User: The target is a DUF1493 family protein from Enterobacteriaceae (possibly one domain of it): MAFLTYDTRLFHDLHLFGDTAEDVLEILQREFNVDMSPFQFNKYFPAEFSKDVKYIDKLNTLLFFKLDILASKYFTSIKKKVDEIYGNYHPLTLGMIEMSIMEKKWVSPIK
The starting antibody Fv, VH and VL each numbered straight through from its own first residue: VH: QVQLQESGGGLVQPRGSLKLSCAASGFKFSKDTMNWVRQAPGKGLEWVARIRTKVVNYATYYADSVRDRFTISRDDSQSMLYLQMNNLKTEDTGIYYCVRNLNLGIDDYWGQGTTLTVSS VL: DIQLTQSPSSLAVSAGEKVTMNCKSSQNLLGFFGFFTFLAWYRQKPGQSPKLLIYWASNRASGVPDRFTGSGSGTDFTLTISSVQAEDLAVYYCKQHLRGTTFGGGTKLEIK

Predicted complex (target, then binder):
């Protein structure tokens, strides 16, 4: 596990998306009383069962079974698609989470 | 005292429609993700649908077996969860449970269930 | 999709015996940057709705007796009942929550 800093990104570095990312946001609202009304989920995370998540799951399956060596052209094609997917989402950092808890309102650098 | 009470089950012909309801009390319904889980007679549990809360725009998710036929919805002002089921098939037969999720995989309270039978 | 395979499908034991049942996942269930294993166990007594026993692989839910122990990690998980009692007659299900929600096929426990 990588060292966590305020610049650590939930989706890009910690691979939170879909259900687990939605859980975190609901916890912010319920347990920390953060006003999440300005929050836009799809700016930061792909939804569970989306096409983007299916590509990410394919890549993870290939890596788990060590098929990146045995099926290198297919792996390269899937990895390129997944890299593009990560580029389509704005980073959401641990620092943004902390600031939002302190402010009791969703705080985003994108205004 | 969390309470979840399902209702609206019954006997329906194939390709028919039915709407299930779940009345919730004893907790802040609007702050919790809700699920429907079903169980065919003598079979195991199958997750059917999930509806999130306002913070994630009431996002909805469906099992492949029911996608495009079932619609989950909620009314936070009345603390009600719904499942609209269209184009019903015999394999949809079973007990349908209303389930509260406390996040991070904790489905801590299940209702008593309501029975749907799809038969010609 | 993540598949969960439970074994055995059924078993019968005498009261007081130790019971072990297994759940195997098609994918590693460790998530949230390594802090949580998204595997839970439920007990469903005859004629009743399921009840949560174990969450995050090994955490006992409130009110669950100490004889129930969840263990395992990654893809291989175990529910152990250290001294089975008559009220433990039930079907036991594992569930994953890492990618959507999937249940295992269940293990039926009978008390002789």
């Amino acid at each position: 596990m990588a060292f966590l800093t305020y610049d650590t990104r939930l989706f890009h570095d910690l691979h939170l998306f879909g259900d687990t990312a939605e859980d975190v946001l609901e916890i912010l609202q319920r347990e920390f009383n953060v006003d999440m009304s300005p929050f836009q989920f799809n700016k930061y995370f792909p939804a569970e069962f989306s096409k983007d998540v299916k590509y990410i799951d394919k890549l993870n399956t290939l890596l788990f079974f060590k098929l990146d060596i045995l099926a290198s052209k297919y792996f390269t094609s899937i990895k390129k698609k997944v890299d593009e997917i990560y580029g389509n989402y704005h980073p959401l950092t641990l620092g943004m989470i902390e600031m939002s808890i302190m402010e009791k309102k969703w705080v985003s650098p994108i205004k | 005292q969390v309470q979840l009470q399902e209702s609206g089950g019954g006997l329906v012909q194939p390709r028919g429609s039915l709407k299930l309801s779940c009345a919730a009390s004893g907790f802040k319904f609007s702050k919790d993700t809700m699920n429907w889980v079903r169980q065919a007679p003598g079979k195991g549990l199958e997750w059917v649908a999930r509806i999130r809360t306002k913070v994630v725009n009431y996002a909805t998710y469906y099992a492949d077996s029911v996608r495009d036929r079932f619609t989950i919805s909620r009314d936070d002002s009345q603390s009600m969860l719904y499942l609209q089921m269209n184009n019903l098939k015999t394999e949809d037969t079973g007990i349908y449970y209303c389930v509260r999720n406390l996040n991070l995989g904790i489905d801590d309270y299940w209702g008593q269930g309501t029975t749907l039978t799809v038969s010609s | 999709d993540i598949q969960l395979t439970q074994s055995p499908s059924s078993l019968a034991v005498s009261a007081g015996e130790k019971v072990t049942m297994n759940c195997k996942s098609s994918q590693n269930l460790l998530g949230f940057f390594g802090f949580f294993t998204f595997l839970a166990w439920y007990r469903q007594k005859p004629g009743q709705s399921p009840k949560l026993l174990i969450y995050w692989a090994s955490n006992r839910a409130s009110g669950v007796p100490d004889r129930f122990t969840g263990s395992g990690s990654g893809t291989d998980f175990t529910l152990t009942i250290s001294s089975v009692q008559a009220e433990d007659l039930a079907v036991y299900y594992c569930k994953q929550h890492l990618r959507g929600t999937t249940f295992g096929g269940g293990t039926k426990l009978e008390i002789k």
No one has measured binding here; the structures and the effects on binding are all computed by a structure prediction model. Starting with the first heavy-chain CDR: is VH K31P likely to strengthen binding?

Model: Yes, likely: the variant is predicted to bind better than the starting design, and it becomes the incumbent. Lys31 packs against the target's Arg30, whereas Pro31 only grazes Arg30 and Gln29. A few contacts elsewhere fade too, including VL Arg99 on the target's Phe17. The gain therefore doesn't come from added contacts. One plausible reason is that removing lysine takes a positive charge away from another positive charge, Arg30.

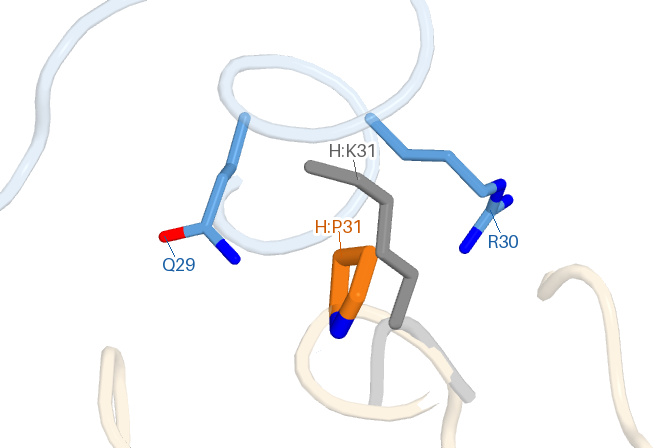
VH K31P beside target residues Gln29 and Arg30, with the old side chain in gray, the new one in orange and the target in blue. In every panel, a dashed line is a polar contact in that particular model; some don't hold up in repeat predictions, and the text doesn't count them.

User: Next, the third heavy-chain CDR. Is the VH N103A variant a weaker or stronger partner for the target?

Model: Weaker, it appears, and by a large margin in the prediction, so the incumbent stays. Asn103 hydrogen-bonds to the target's Asp23 and Glu26. With Ala103, the model no longer settles on a reliable placement for the binder. Alanine's small, nonpolar side chain cannot form those hydrogen bonds, which probably explains much of the loss. As this is a single mutation, the effect belongs to position 103 alone.

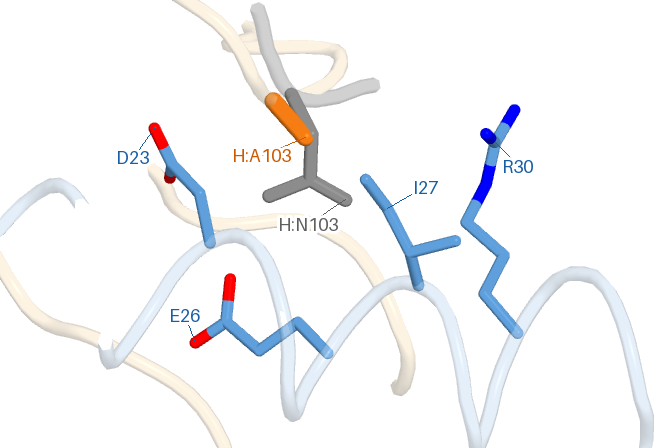
VH N103A with target residues Asp23, Glu26, Ile27 and Arg30.

User: One residue earlier in the same loop: assess whether VH L102D damages binding to the target.

Model: It does; predicted binding suffers badly, and the incumbent is kept. In the incumbent, Leu102 makes no lasting contact with the target, and with Asp102 the modelled complex loses its dependable arrangement. The mutation swaps a greasy side chain for a negatively charged one. Arg30 lies nearby and might seem a natural partner for that charge, but no such pairing rescues the variant. The contacts don't explain why the loss is so large.

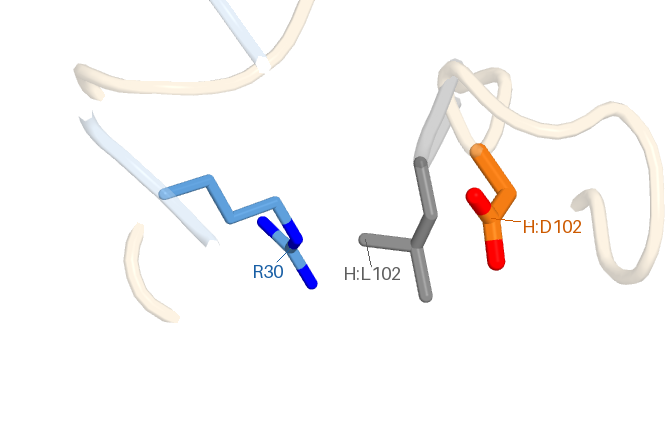
VH L102D with target residue Arg30.

User: Now one mutation in the first CDR of each chain. After VH D32Y + VL F33N, does binding to the target go down?

Model: No, it is predicted to go up, and this variant becomes the incumbent. VH Asp32 forms a salt bridge with the target's Arg30; Tyr32 packs against that arginine instead. VL Phe33 packs on the target's Leu14 and Leu16, while Asn33 keeps only Leu14 and adds a hydrogen bond between its backbone and Leu14's.

The binder also shifts on the target. VH Pro31 now packs on Arg30 and bonds to it through its backbone, and VL Phe32 reaches Leu14. An aromatic ring can pack well against arginine, which may help, but the two mutations came together and the credit can't be divided.

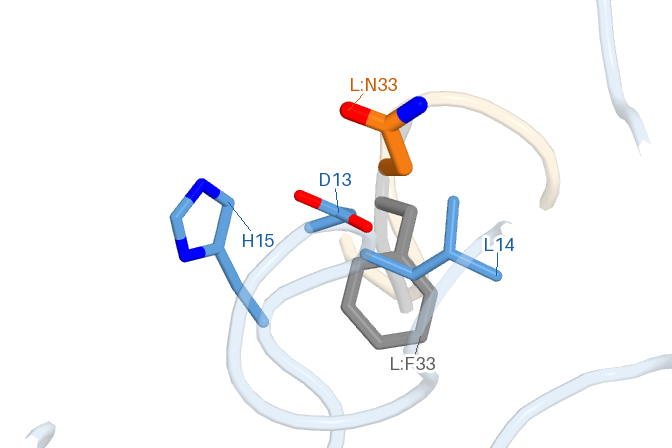
VL F33N with target residues Asp13, Leu14 and His15, the old binder laid onto the new pose.

User: Those two loops again, VH CDR3 and VL CDR1. Is VH L102D + VL N33Y likely to strengthen binding?

Model: No, probably neutral: the prediction is about level with the incumbent, which stays. VH Leu102 gives a backbone hydrogen bond to the target's Arg30, and Asp102 merely brushes that residue. VL Tyr33 keeps Asn33's backbone bond and packing at Leu14, and adds packing on Ala2.

Elsewhere the changes run both ways. VH Asn103 loses its hydrogen bond to Glu26, for example, while VL Gly100 gains a backbone one to Asp19. L102D was very damaging alone in an earlier incumbent, so its cost seems to depend on the surrounding design. Whether Tyr33 offsets it here can't be told.

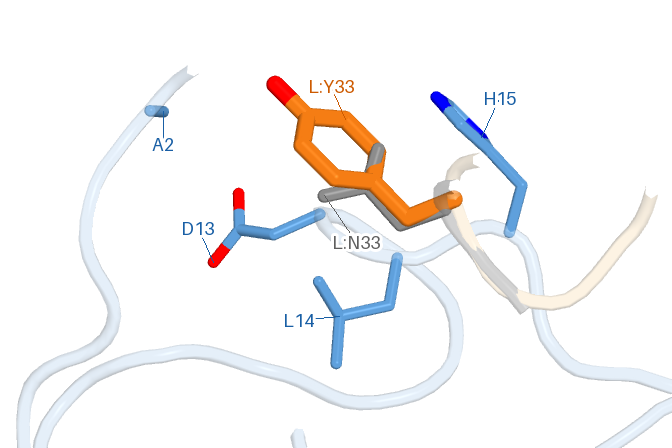
VL N33Y with target residues Ala2, Asp13, Leu14 and His15.

User: Staying in VH CDR3, is the G105Y variant a weaker or stronger partner for the target?

Model: Weaker, it appears; the model predicts a plain loss, and the incumbent remains. Yet Tyr105 makes far more contact than Gly105, which hardly meets Asp23. The tyrosine packs on the target's Asp23, Ile27 and Arg30 and hydrogen-bonds to Glu26 and to the backbone of Asp23.

Its neighbours pay for this. Leu102 loses its backbone bond to Arg30, and Asn103 loses its hydrogen bond to Glu26 and its packing on Ile27. The likely reason is size: a bulky ring in place of glycine disturbs contacts that were already working.

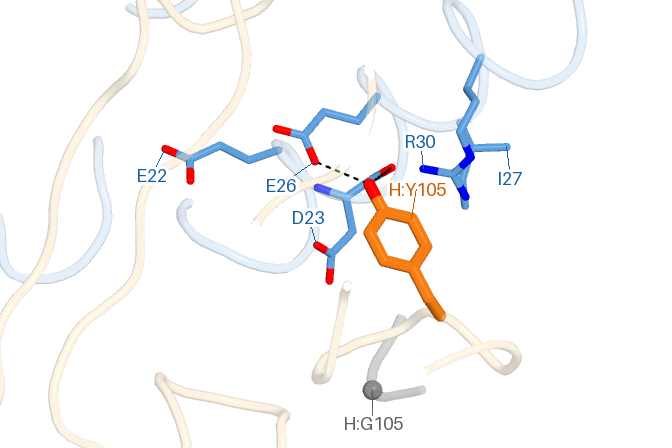
VH G105Y with target residues Glu22, Asp23, Glu26, Ile27 and Arg30, the old binder laid onto the new pose.

User: In VL CDR1, assess whether F35W damages binding to the target.

Model: It doesn't; predicted binding is stable, and the incumbent stays in place. Phe35 packs on the target's Leu4, and Trp35 touches it only lightly. VL Phe32 also loses its packing on Leu14, while VL Thr75 picks up Phe64. Both side chains are large, aromatic and mostly nonpolar, which may be why the exchange is tolerated.

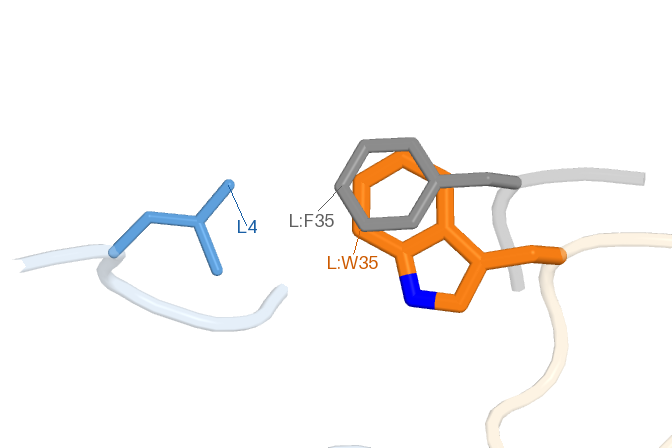
VL F35W with target residue Leu4.

User: After VH R52I + VL F38L, in VH CDR2 and VL CDR1, does binding to the target go down?

Model: Yes, it is predicted to go down sharply, and the incumbent is unchanged. VH Arg52 forms salt bridges with the target's Asp19, Glu22, Asp23 and Glu26, and its side chain also hydrogen-bonds to Asp19's backbone. VL Phe38 packs on Thr20. With both replaced, the model gives no trustworthy placement.

Isoleucine has no charge to offer four acidic residues, so its part in the loss is probably substantial. Still, no variant tests either mutation alone.

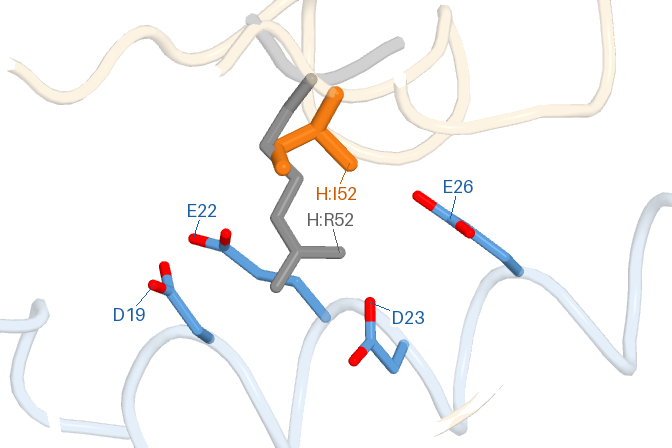
VH R52I with target residues Asp19, Glu22, Asp23 and Glu26.

User: Is VH V55H + VL R99K, in VH CDR2 and VL CDR3, likely to strengthen binding?

Model: No, it probably weakens it; the prediction falls below the incumbent, which is retained. VH Val55 packs on the target's Leu25, Gln29 and Met36. His55 gains a hydrogen bond to Gln29 but gives up Leu25. VL Arg99 makes salt bridges with Glu48 and Asp57 and packs on Phe17 and Val53, whereas Lys99 keeps only the Asp57 bridge.

Lysine preserves the positive charge but not the range of contacts, and histidine is more polar than valine beside nonpolar Leu25 and Met36. Either change could contribute, and the pair doesn't show which matters more.

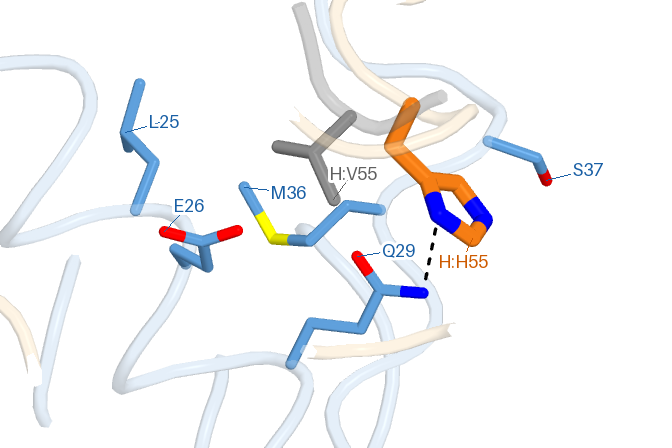
VH V55H with target residues Leu25, Glu26, Gln29, Met36 and Ser37.

User: With a tyrosine in the CDR3 of each chain, is the VH L102Y + VL G100Y variant a weaker or stronger partner?

Model: Weaker, it appears, with a large predicted drop, so the incumbent holds. VH Tyr102 keeps Leu102's backbone hydrogen bond to the target's Arg30 and adds a bond to Glu31. VL Gly100 gives a backbone hydrogen bond to Glu48; Tyr100 instead packs on Glu48 and Phe49. VL Phe35 gains Met1 as Phe32 loses Leu14.

On contacts alone this looks like a fair trade, so they don't account for the drop, and the two mutations can't be separated.

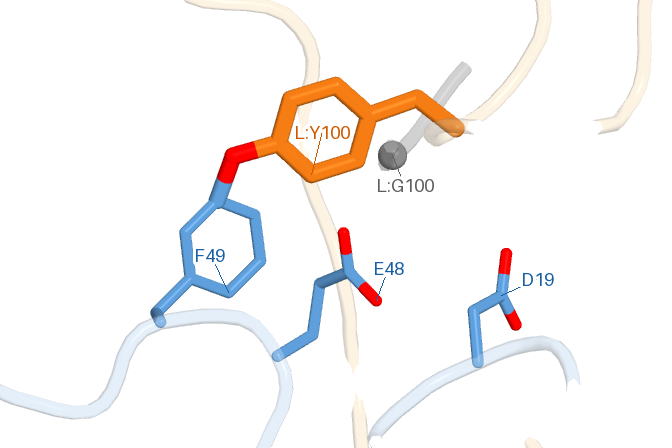
VL G100Y with target residues Asp19, Glu48 and Phe49.

User: Assess whether VH T33N + VL N33A, in the first CDR of each chain, damages binding to the target.

Model: It doesn't; binding is predicted to hold level, and the incumbent stays. VH Asn33 maintains Thr33's hydrogen bond to the target's Glu26. VL Ala33 still packs on Leu14 but loses Asn33's backbone bond there. Some packing by VH Val55, VH Tyr61 and VL Phe32 also goes.

Asparagine, like threonine, is polar enough to serve Glu26, which fits the steady result.

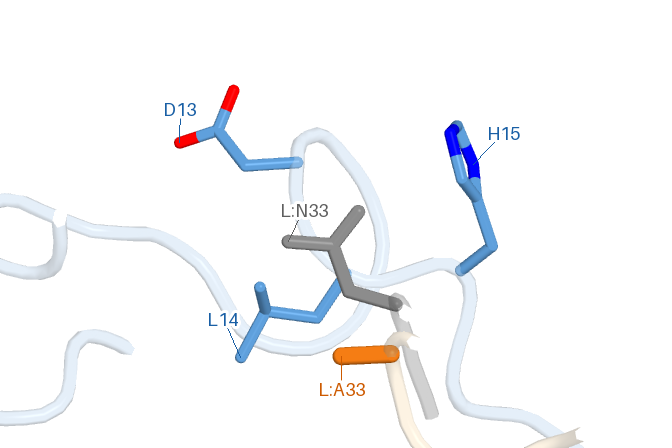
VL N33A with target residues Asp13, Leu14 and His15.

User: After VH T53I + VL R99Y, in VH CDR2 and VL CDR3, does binding to the target go down?

Model: Yes, the model expects it to go down by a large amount, and the incumbent is kept. VH Thr53 bonds to the target's Glu26 through both backbone and side chain; Ile53 only packs there. VL Arg99 loses its salt bridges to Glu48 and Asp57, while Tyr99 packs on Glu48, Phe49 and Val53.

Both mutations replace polar or charged partners of acidic residues with side chains that carry no charge, a likely reason for the loss. How it divides between them is unknown.

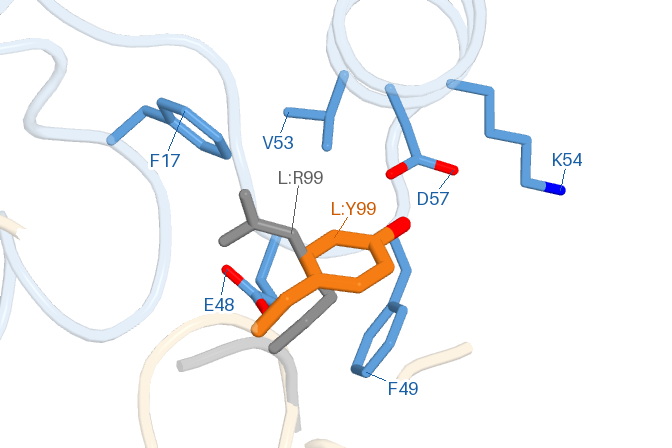
VL R99Y with target residues Phe17, Glu48, Phe49, Val53, Lys54 and Asp57.

User: Is VH T33S + VL G31I, back in the first CDRs, likely to strengthen binding?

Model: Yes, likely; it is predicted to beat the incumbent and takes its place. VH Ser33 retains the hydrogen bond to the target's Glu26. VL Gly31 has no stable contact, but Ile31 packs on Leu14. VH Arg52 and Val56 also pack more widely on the acidic helix, though VL Phe32 loses Leu16 and VL Asn33 loses Leu14.

A nonpolar side chain meeting Leu14 is a reasonable source of the gain, but the mutations weren't tested apart.

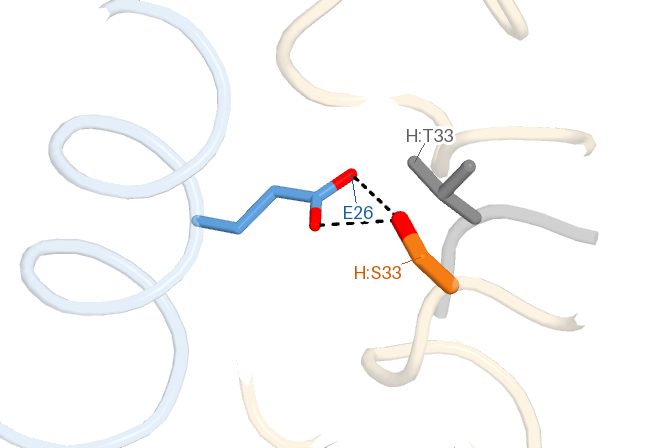
VH T33S with target residue Glu26.

User: In VL CDR3, is the G100R variant a weaker or stronger partner for the target?

Model: Stronger, it appears: predicted binding improves on the incumbent, and the variant replaces it. Gly100 just skims the target's Glu48, while Arg100 packs on Phe49. Packing there can't be the whole story, since Tyr100 also reached Phe49 in a variant that did badly, though alongside L102Y. Arginine's positive charge may suit this acidic neighbourhood, but no salt bridge is seen.

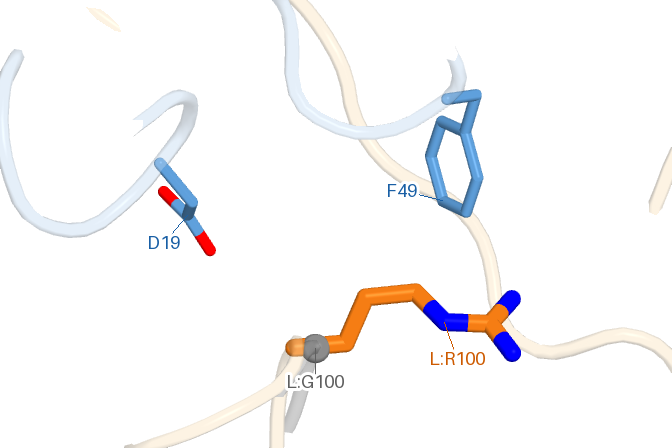
VL G100R with target residues Asp19 and Phe49.

User: Which design is best overall, and what does this target want from a binder?

Model: The last variant is the overall best, predicted to be far better than the start. It combines VH K31P, D32Y and T33S with VL G31I, F33N and G100R: VH: QVQLQESGGGLVQPRGSLKLSCAASGFKFSPYSMNWVRQAPGKGLEWVARIRTKVVNYATYYADSVRDRFTISRDDSQSMLYLQMNNLKTEDTGIYYCVRNLNLGIDDYWGQGTTLTVSS VL: DIQLTQSPSSLAVSAGEKVTMNCKSSQNLLIFNGFFTFLAWYRQKPGQSPKLLIYWASNRASGVPDRFTGSGSGTDFTLTISSVQAEDLAVYYCKQHLRRTTFGGGTKLEIK

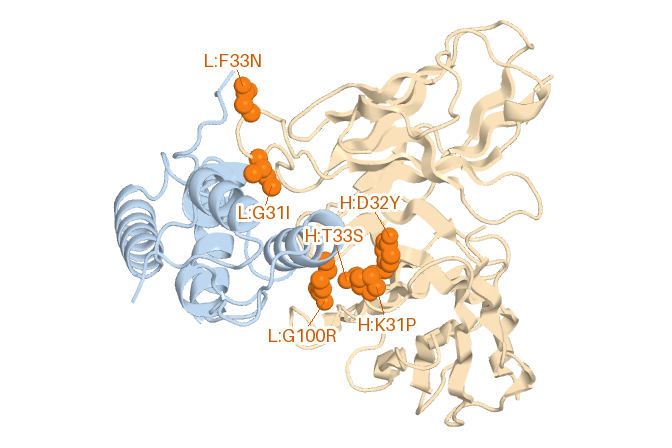
The whole final complex, target in pale blue and binder in pale orange, with the side chains that differ from the start as orange spheres.

The predictions favor positive charge and hydrogen bonding against the target's acidic helix. VH Arg50 and Arg52 pair with Asp19, and Arg52 also with Glu22, Asp23 and Glu26. VH Asn103 needs a side chain that can hydrogen-bond; alanine alone was very costly. At VH 33, threonine, serine and asparagine all keep the bond to Glu26. VH Thr53 and VL Arg99 look worth keeping, although their replacements were tested only in pairs.

Near Arg30, proline at VH 31 is favored over lysine, and tyrosine at VH 32 belongs to a winning pair. Around Leu4 and Leu14, the light chain wants nonpolar side chains such as Ile31 and Phe32. Position 35 accepts phenylalanine or tryptophan, and position 33 seems permissive. Arginine is favored at VL 100.

The predictions advise against bulk at VH Gly105 and against losing the charge of Arg52, with the caution that R52I was only tried beside F38L. VH Leu102 is best left alone: aspartate was harmful by itself yet tolerated in one pair, and tyrosine appeared only in a losing pair.